# Designing a nanobody against a Sedimenticola hemerythrin domain-containing protein

The surface this nanobody covers is mostly helical, with a patch of leucine, phenylalanine and valine among polar and charged side chains. It belongs to a hemerythrin domain-containing protein from Sedimenticola. All structures and outcomes described here are computed predictions, and none comes from an experiment.

Target sequence: MQRNQYLRNLSSEHHQALALARDIKKACSTNEQQDALIKRVEAIFVAELLPHFDIEEQTILPALKRVGETSLVTKTLQDHAHLKKLAKSLAEPGSLVAFSSALKEHVRFEERTLFEVCQSVLTDDELATIDSLHRQSER

Starting binder: QVQLQESGGGLVQPGGSLRLSCAASGSDIEDIDMGWYRQPPGKQREWVATIYDSGGTFYADSVKGRFAISRDNAKNTVYLQMNDLKPEDTAVYYCNAWVGDEASWGQGTQVTVSS

Backbone model:
Amino acid sequence: MQRNQYLRNLSSEHHQALALARDIKKACSTNEQQDALIKRVEAIFVAELLPHFDIEEQTILPALKRVGETSLVTKTLQDHAHLKKLAKSLAEPGSLVAFSSALKEHVRFEERTLFEVCQSVLTDDELATIDSLHRQSER
Amino acid sequence: QVQLQESGGGLVQPGGSLRLSCAASGSDIEDIDMGWYRQPPGKQREWVATIYDSGGTFYADSVKGRFAISRDNAKNTVYLQMNDLKPEDTAVYYCNAWVGDEASWGQGTQVTVSS
């Protein structure tokens, strides 16, 4: 089944996040100099991942809470908080690998569980509103 | 593509147990995220449980502690063990599997919890 048109832009950001997770894992396995990698990951986290989390927390999560999907809301918030914590400590041993793994798992949760539920329980008007707010935020 | 066949549904009394099976063919399930959904009578389909390719599991609040999702790679089958069943669990249960960006769905199996 195709991704709902109003979630496609957020799903595109998920594909970019999965690519980042793969790049981190690959760089760690080749003993690449990690100072430059850490700075890259921190920059991408601030510029791309944090705004992505903000839109989900401002649009998708309130809509899901309204329809009683509290477990999905809690899981999403916990994952976002965990990724924010890891992003503050990327220089610690094992933290880059932990961040990569947590990011991959979180994105797959959103694509394969959270967004499937959104498409099932939210109306087209609600989904269109989420997309509209996301587009406004990218300015 | 992956084809999915659910089985194990039936009529059960409140407090009873059932084990649903989702047999996959056309691909191995070892590296695939799979899940269970249900559609109660007259309601929209709702998520029940997920098992990720990593082996991690996650459950809807309404079933947490009562249901368990598991995978048997040798039989290419995902299970949903349902304990302490309630009338509210009455639904058609569907499994799905993710290959890349596409989900495959089974045809469903009916679970009815009634005295």

Residues are numbered sequentially along each chain, not by an antibody scheme. At the start, binder W47, Y52 and F58 cover the patch around target L72, F109 and V117, while binder D33 and D53 form salt bridges with target R112 and R108, respectively. Every replacement is in the binder. Each design is made from, and compared with, the template: the best design so far, initially the starting binder.

1. S54Q, in CDR2, is predicted to impair binding severely. The serine only grazes target E105, and with glutamine the binder cannot be placed reliably. The longer side chain may be hard to accommodate, but so faint a contact does not explain so large a loss. The template stays.

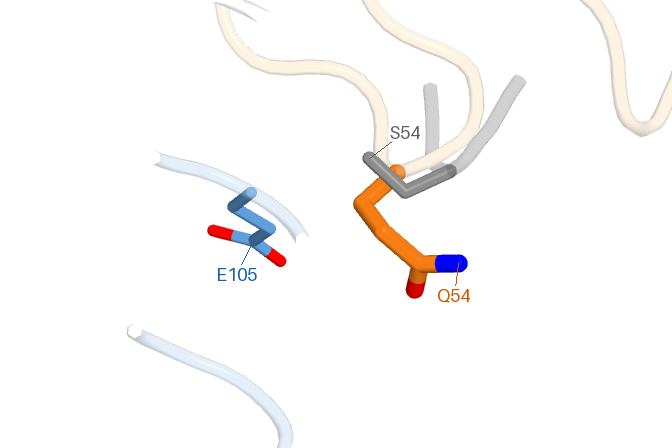
S54Q beside target E105, with the old side chain in gray, the new one in orange and target residues in blue. The close-ups each come from a single predicted structure, whose polar contacts are dashed; the text follows the consensus of the predictions, so the two can differ.

2. Y52K with S54V comes out far behind in the prediction. In the template, the Y52 ring of CDR2 rests against target F109; the new design has no dependable pose. Lysine removes that ring and brings positive charge toward an arginine-bearing helix, though the valine could also be responsible.

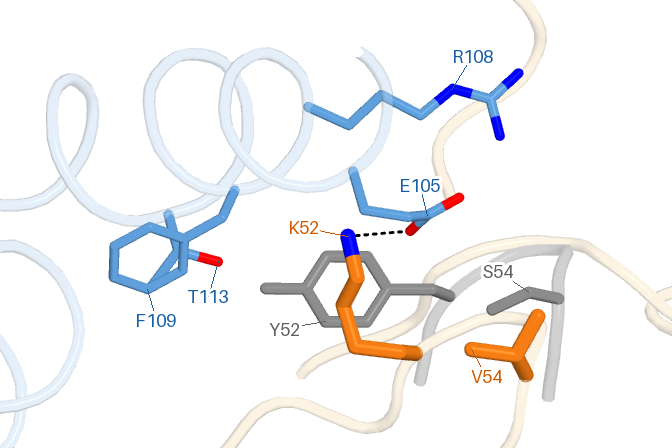
Y52K and S54V with target E105, R108, F109 and T113.

3. D53P, F58Y and Y59A, all in CDR2, are together predicted to be very damaging. Beforehand, D53 pairs with target R108, F58 lies against target S71, L72, K75 and F109, and Y59 brushes target S71. No convincing complex emerges afterward. Losing the salt bridge, constraining the loop with proline or crowding in a hydroxyl could each contribute.

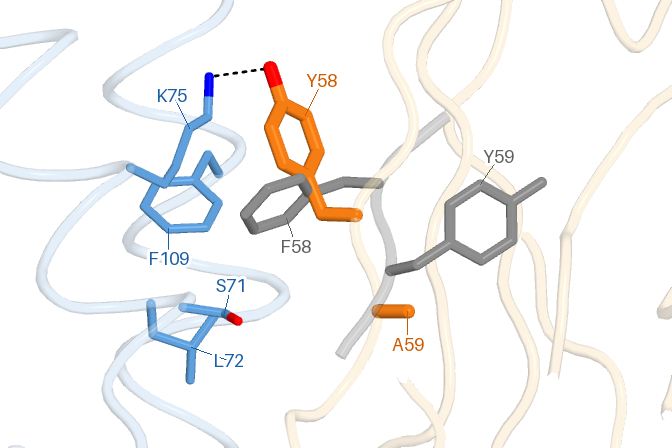
F58Y and Y59A with target S71, L72, K75 and F109.

4. T50I in CDR2 and A103R in CDR3 are predicted to improve binding. Position 50 trades a hydrogen bond to target T113 for light contact with target R112 and T113. Where A103 has no lasting partner, arginine forms a salt bridge with target E116. Elsewhere, binder Y52 reaches target R108 and binder D53 pairs with target K104, while binder R45 loses its backbone hydrogen bond to target S120. The arginine's charge pairing is a plausible cause, but neither replacement is tested alone. Both enter the template.

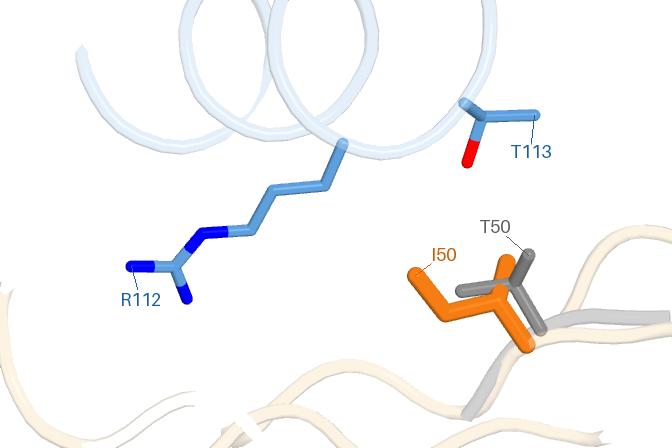
T50I with target R112 and T113.

5. For Y52N, the predicted effect is strongly negative. The template's tyrosine leans on target R108 and F109 and hydrogen-bonds to target T113. With asparagine, the binding geometry is uncertain. This short amide can form hydrogen bonds, but probably cannot replace the ring's reach and flat surface.

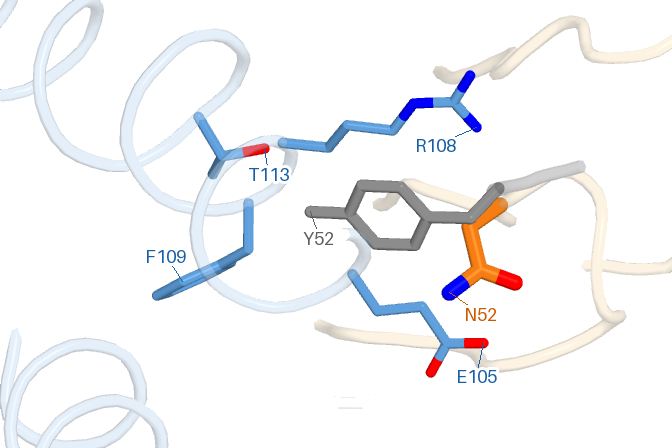
Y52N with target E105, R108, F109 and T113.

6. Y52W with F58W falls far behind in the prediction. Both original rings meet target F109, with F58 also covering target S71, L72 and K75. Enlarging them together leaves no trustworthy pose. Crowding is a reasonable guess, although this design cannot tell us whether one tryptophan or the pair is responsible.

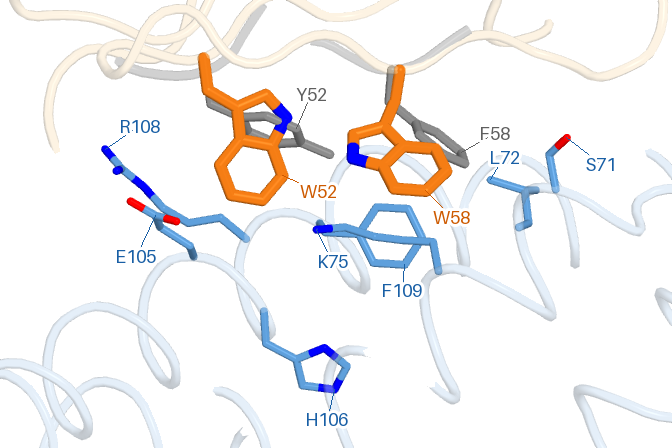
Y52W and F58W with target residues including L72, K75, R108 and F109.

7. E102D, in CDR3, is predicted to be tolerated, with essentially no change. Neither acid keeps up a contact with the target, so shortening the side chain while preserving its charge presumably matters little. The template keeps E102.

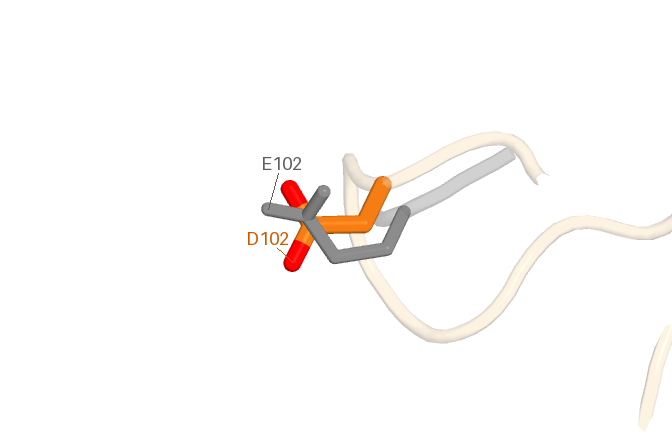
E102D, with no target residue near enough to draw.

8. Y52K is predicted to be highly damaging. The tyrosine engages target R108, F109 and T113, whereas the lysine design finds no settled position. Here lysine alone is enough to cause the loss, perhaps because it lacks a ring and is repelled by target R108.

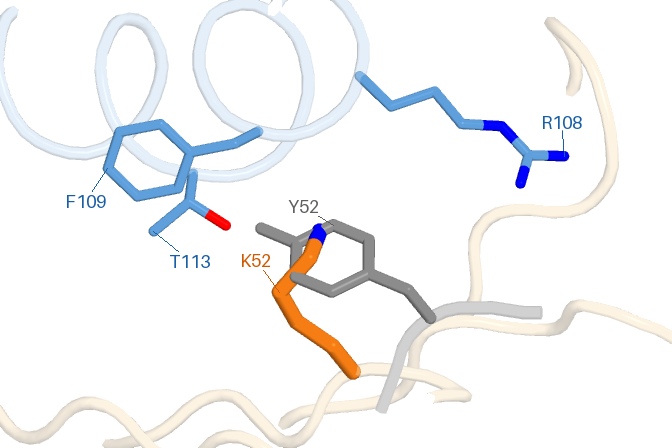
Y52K with target R108, F109 and T113.

9. F58E, G100D and D101Y together have a large negative predicted effect. In the template, F58 sits against target L72 and F109 and their neighbors, the G100 backbone hydrogen-bonds to target R112, and D101 has no persistent partner. The new design cannot be positioned with confidence. Charge on the nonpolar patch may be costly, as may losing glycine's flexibility in CDR3.

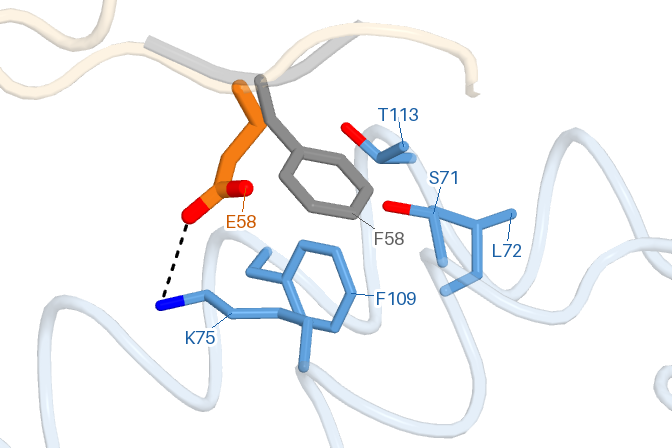
F58E with target S71, L72, K75, F109 and T113.

10. W98D, in CDR3, is predicted to impair binding greatly. Tryptophan lies against target R112, and aspartate yields no reliable complex. An acid might seem a natural partner for arginine, but this result suggests that broad contact matters more here than opposite charge.

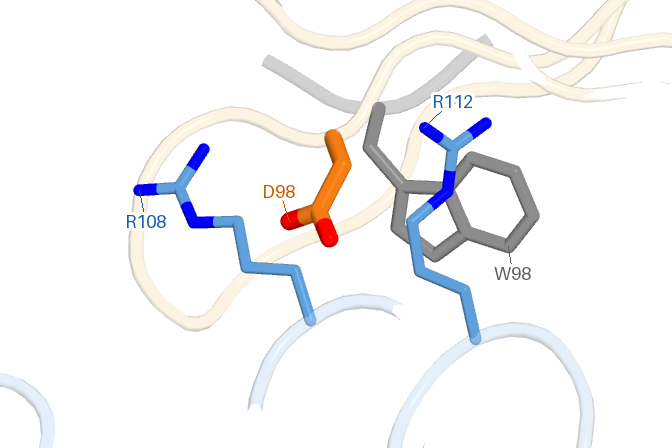
W98D with target R108 and R112.

11. I32Y in CDR1, G56V in CDR2 and E102D in CDR3 come out ahead in the prediction. None of these positions holds a stable target contact before or after, so their own contacts do not explain the gain. The binder shifts, however: its D33 gains a salt bridge with target R108, and its framework Y37 touches and hydrogen-bonds to target E116. Binder Y52, D53 and F58 lose contact with target F109, K104 and S71, respectively. Altered loop shape may be involved. All three replacements join the template.

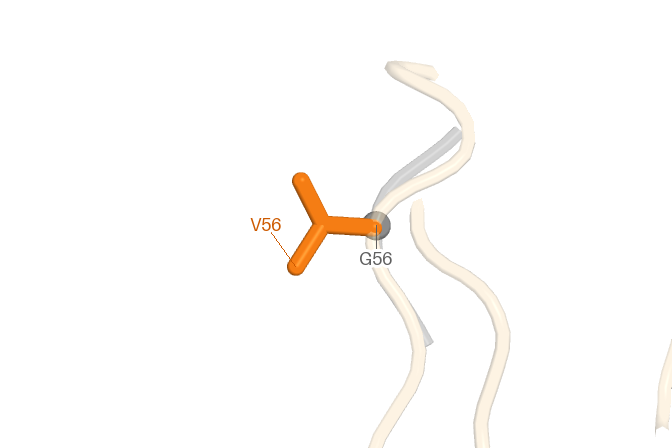
G56V, with the old binder laid onto the new pose and no target residue near enough to draw.

12. Y52M with D101H is predicted to be severely damaging. Y52 contacts target R108 and hydrogen-bonds to target T113, while D101 only skims target H15 and L18. After replacement, no credible pose remains. Methionine lacks both the ring and its hydroxyl, making it the likelier cause, though histidine may contribute.

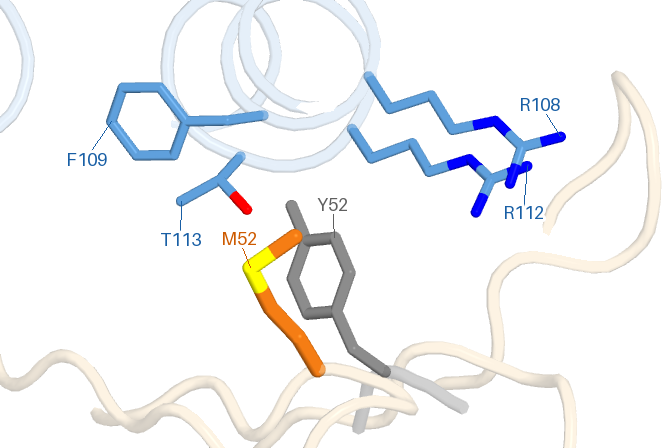
Y52M with target R108, F109, R112 and T113.

13. D53T with T57A, both in CDR2, is predicted to be advantageous. Position 53 exchanges its salt bridge with target R108 for a hydrogen bond, and position 57 has no regular partner either way. Binder R103 also no longer sits close to target R3, which may ease repulsion. Credit cannot be divided, but an acid at 53 appears dispensable. Both replacements are carried forward.

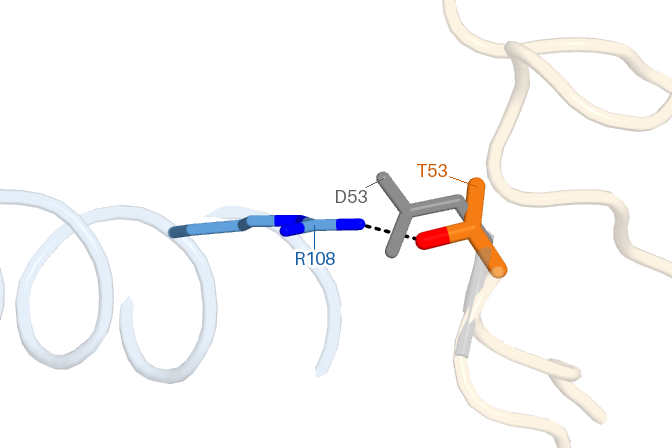
D53T with target R108.

14. Y52W is predicted to improve binding. Tryptophan keeps the tyrosine's contact with target R108 and hydrogen bond to target T113, and extends to target F109 and R112. The larger ring system probably covers this surface more fully while still offering a hydrogen-bond donor. As the pose shifts, binder Y37 moves from target E116 to S120 and V121, binder Q44 hydrogen-bonds to the target V121 backbone, and binder D33 loses its bridge to target R108. The contrast with design 6 could reflect either the absence of F58W or the changed template. W52 is kept.

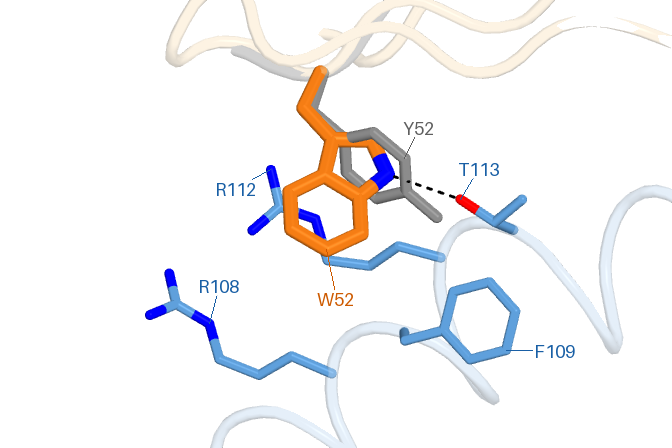
Y52W with target R108, F109, R112 and T113, the old binder laid onto the new pose.

15. For W98Y, the predicted effect is positive. Both rings rest against target R112 and E116, but tyrosine hydrogen-bonds to the backbone of target R112, where tryptophan bonds to target E116. It seems to preserve the aromatic contact while placing its polar group better. Y98 enters the template.

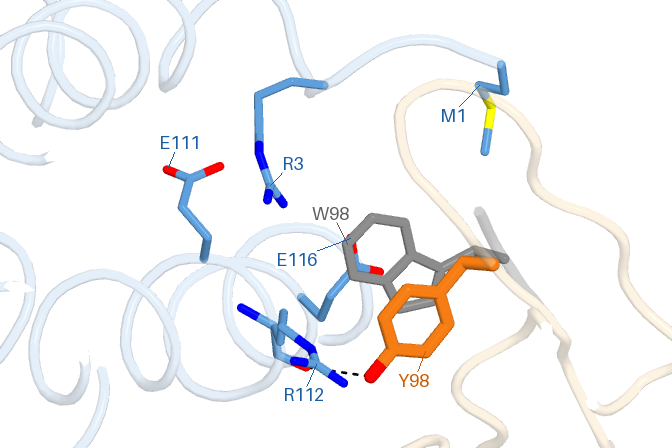
W98Y with target M1, R3, E111, R112 and E116.

16. Y98L, D101S and D102M come out far behind in the prediction. Leucine still touches target E116 but loses both the contact and the hydrogen bond with target R112. S101 stays against target Q2, while the backbone hydrogen bond with target M1 passes from position 101 to M102, which also lies against that residue. Binder F58 gains contact with target K75. Losing the ring beside target R112 may outweigh these gains, though the leucine is not tested alone. The template stays.

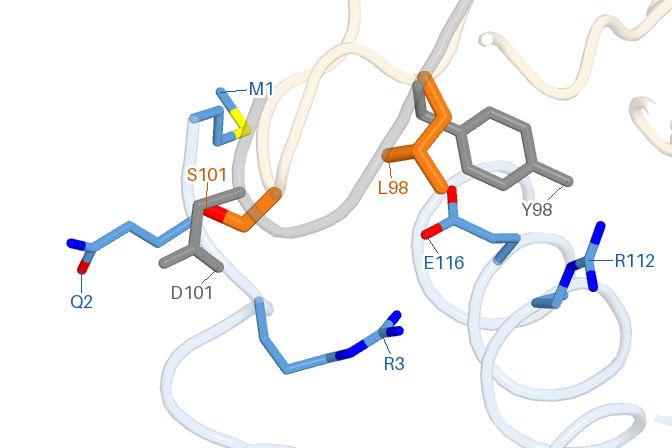
Y98L and D101S with target M1, Q2, R3, R112 and E116.

The best design overall is design 15, which carries I32Y, T50I, Y52W, D53T, G56V, T57A, W98Y, E102D and A103R. It comes out far ahead of the starting binder in the prediction, and its interface is modelled with confidence.

Final binder: QVQLQESGGGLVQPGGSLRLSCAASGSDIEDYDMGWYRQPPGKQREWVAIIWTSGVAFYADSVKGRFAISRDNAKNTVYLQMNDLKPEDTAVYYCNAYVGDDRSWGQGTQVTVSS

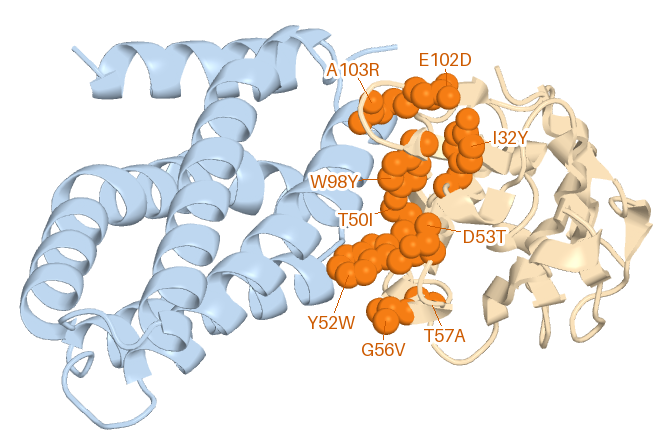
The whole final complex, with the target in pale blue, the binder in pale orange and side chains that differ from the start as orange spheres.

Against this target, the predictions favor aromatic side chains along the helix running through target R108 to E116. At binder position 52, tryptophan does best in the final setting and tyrosine also serves; at 98, tyrosine leads tryptophan. Each combines a broad ring with a hydrogen bond. Binder F58, against target F109 and T113, looks worth keeping, although its replacements are only tried alongside others.

Around these rings, the favored design pairs binder D33 with target R112 and binder R103 with target E116, though R103 again lies near target R3 in the final model. Binder I50 meets target T113, and the small polar T53 ends up hydrogen-bonded to target R112. The framework contributes too, with W47 over target L72 and V117, Y37 against target S120 and V121, and D61 hydrogen-bonded to target T70 and S71, but these positions are never varied. The predictions argue against nonaromatic residues at binder positions 52 and 98, against glutamine at 54 and, less certainly, against an acid at 58 or enlarging 52 and 58 together.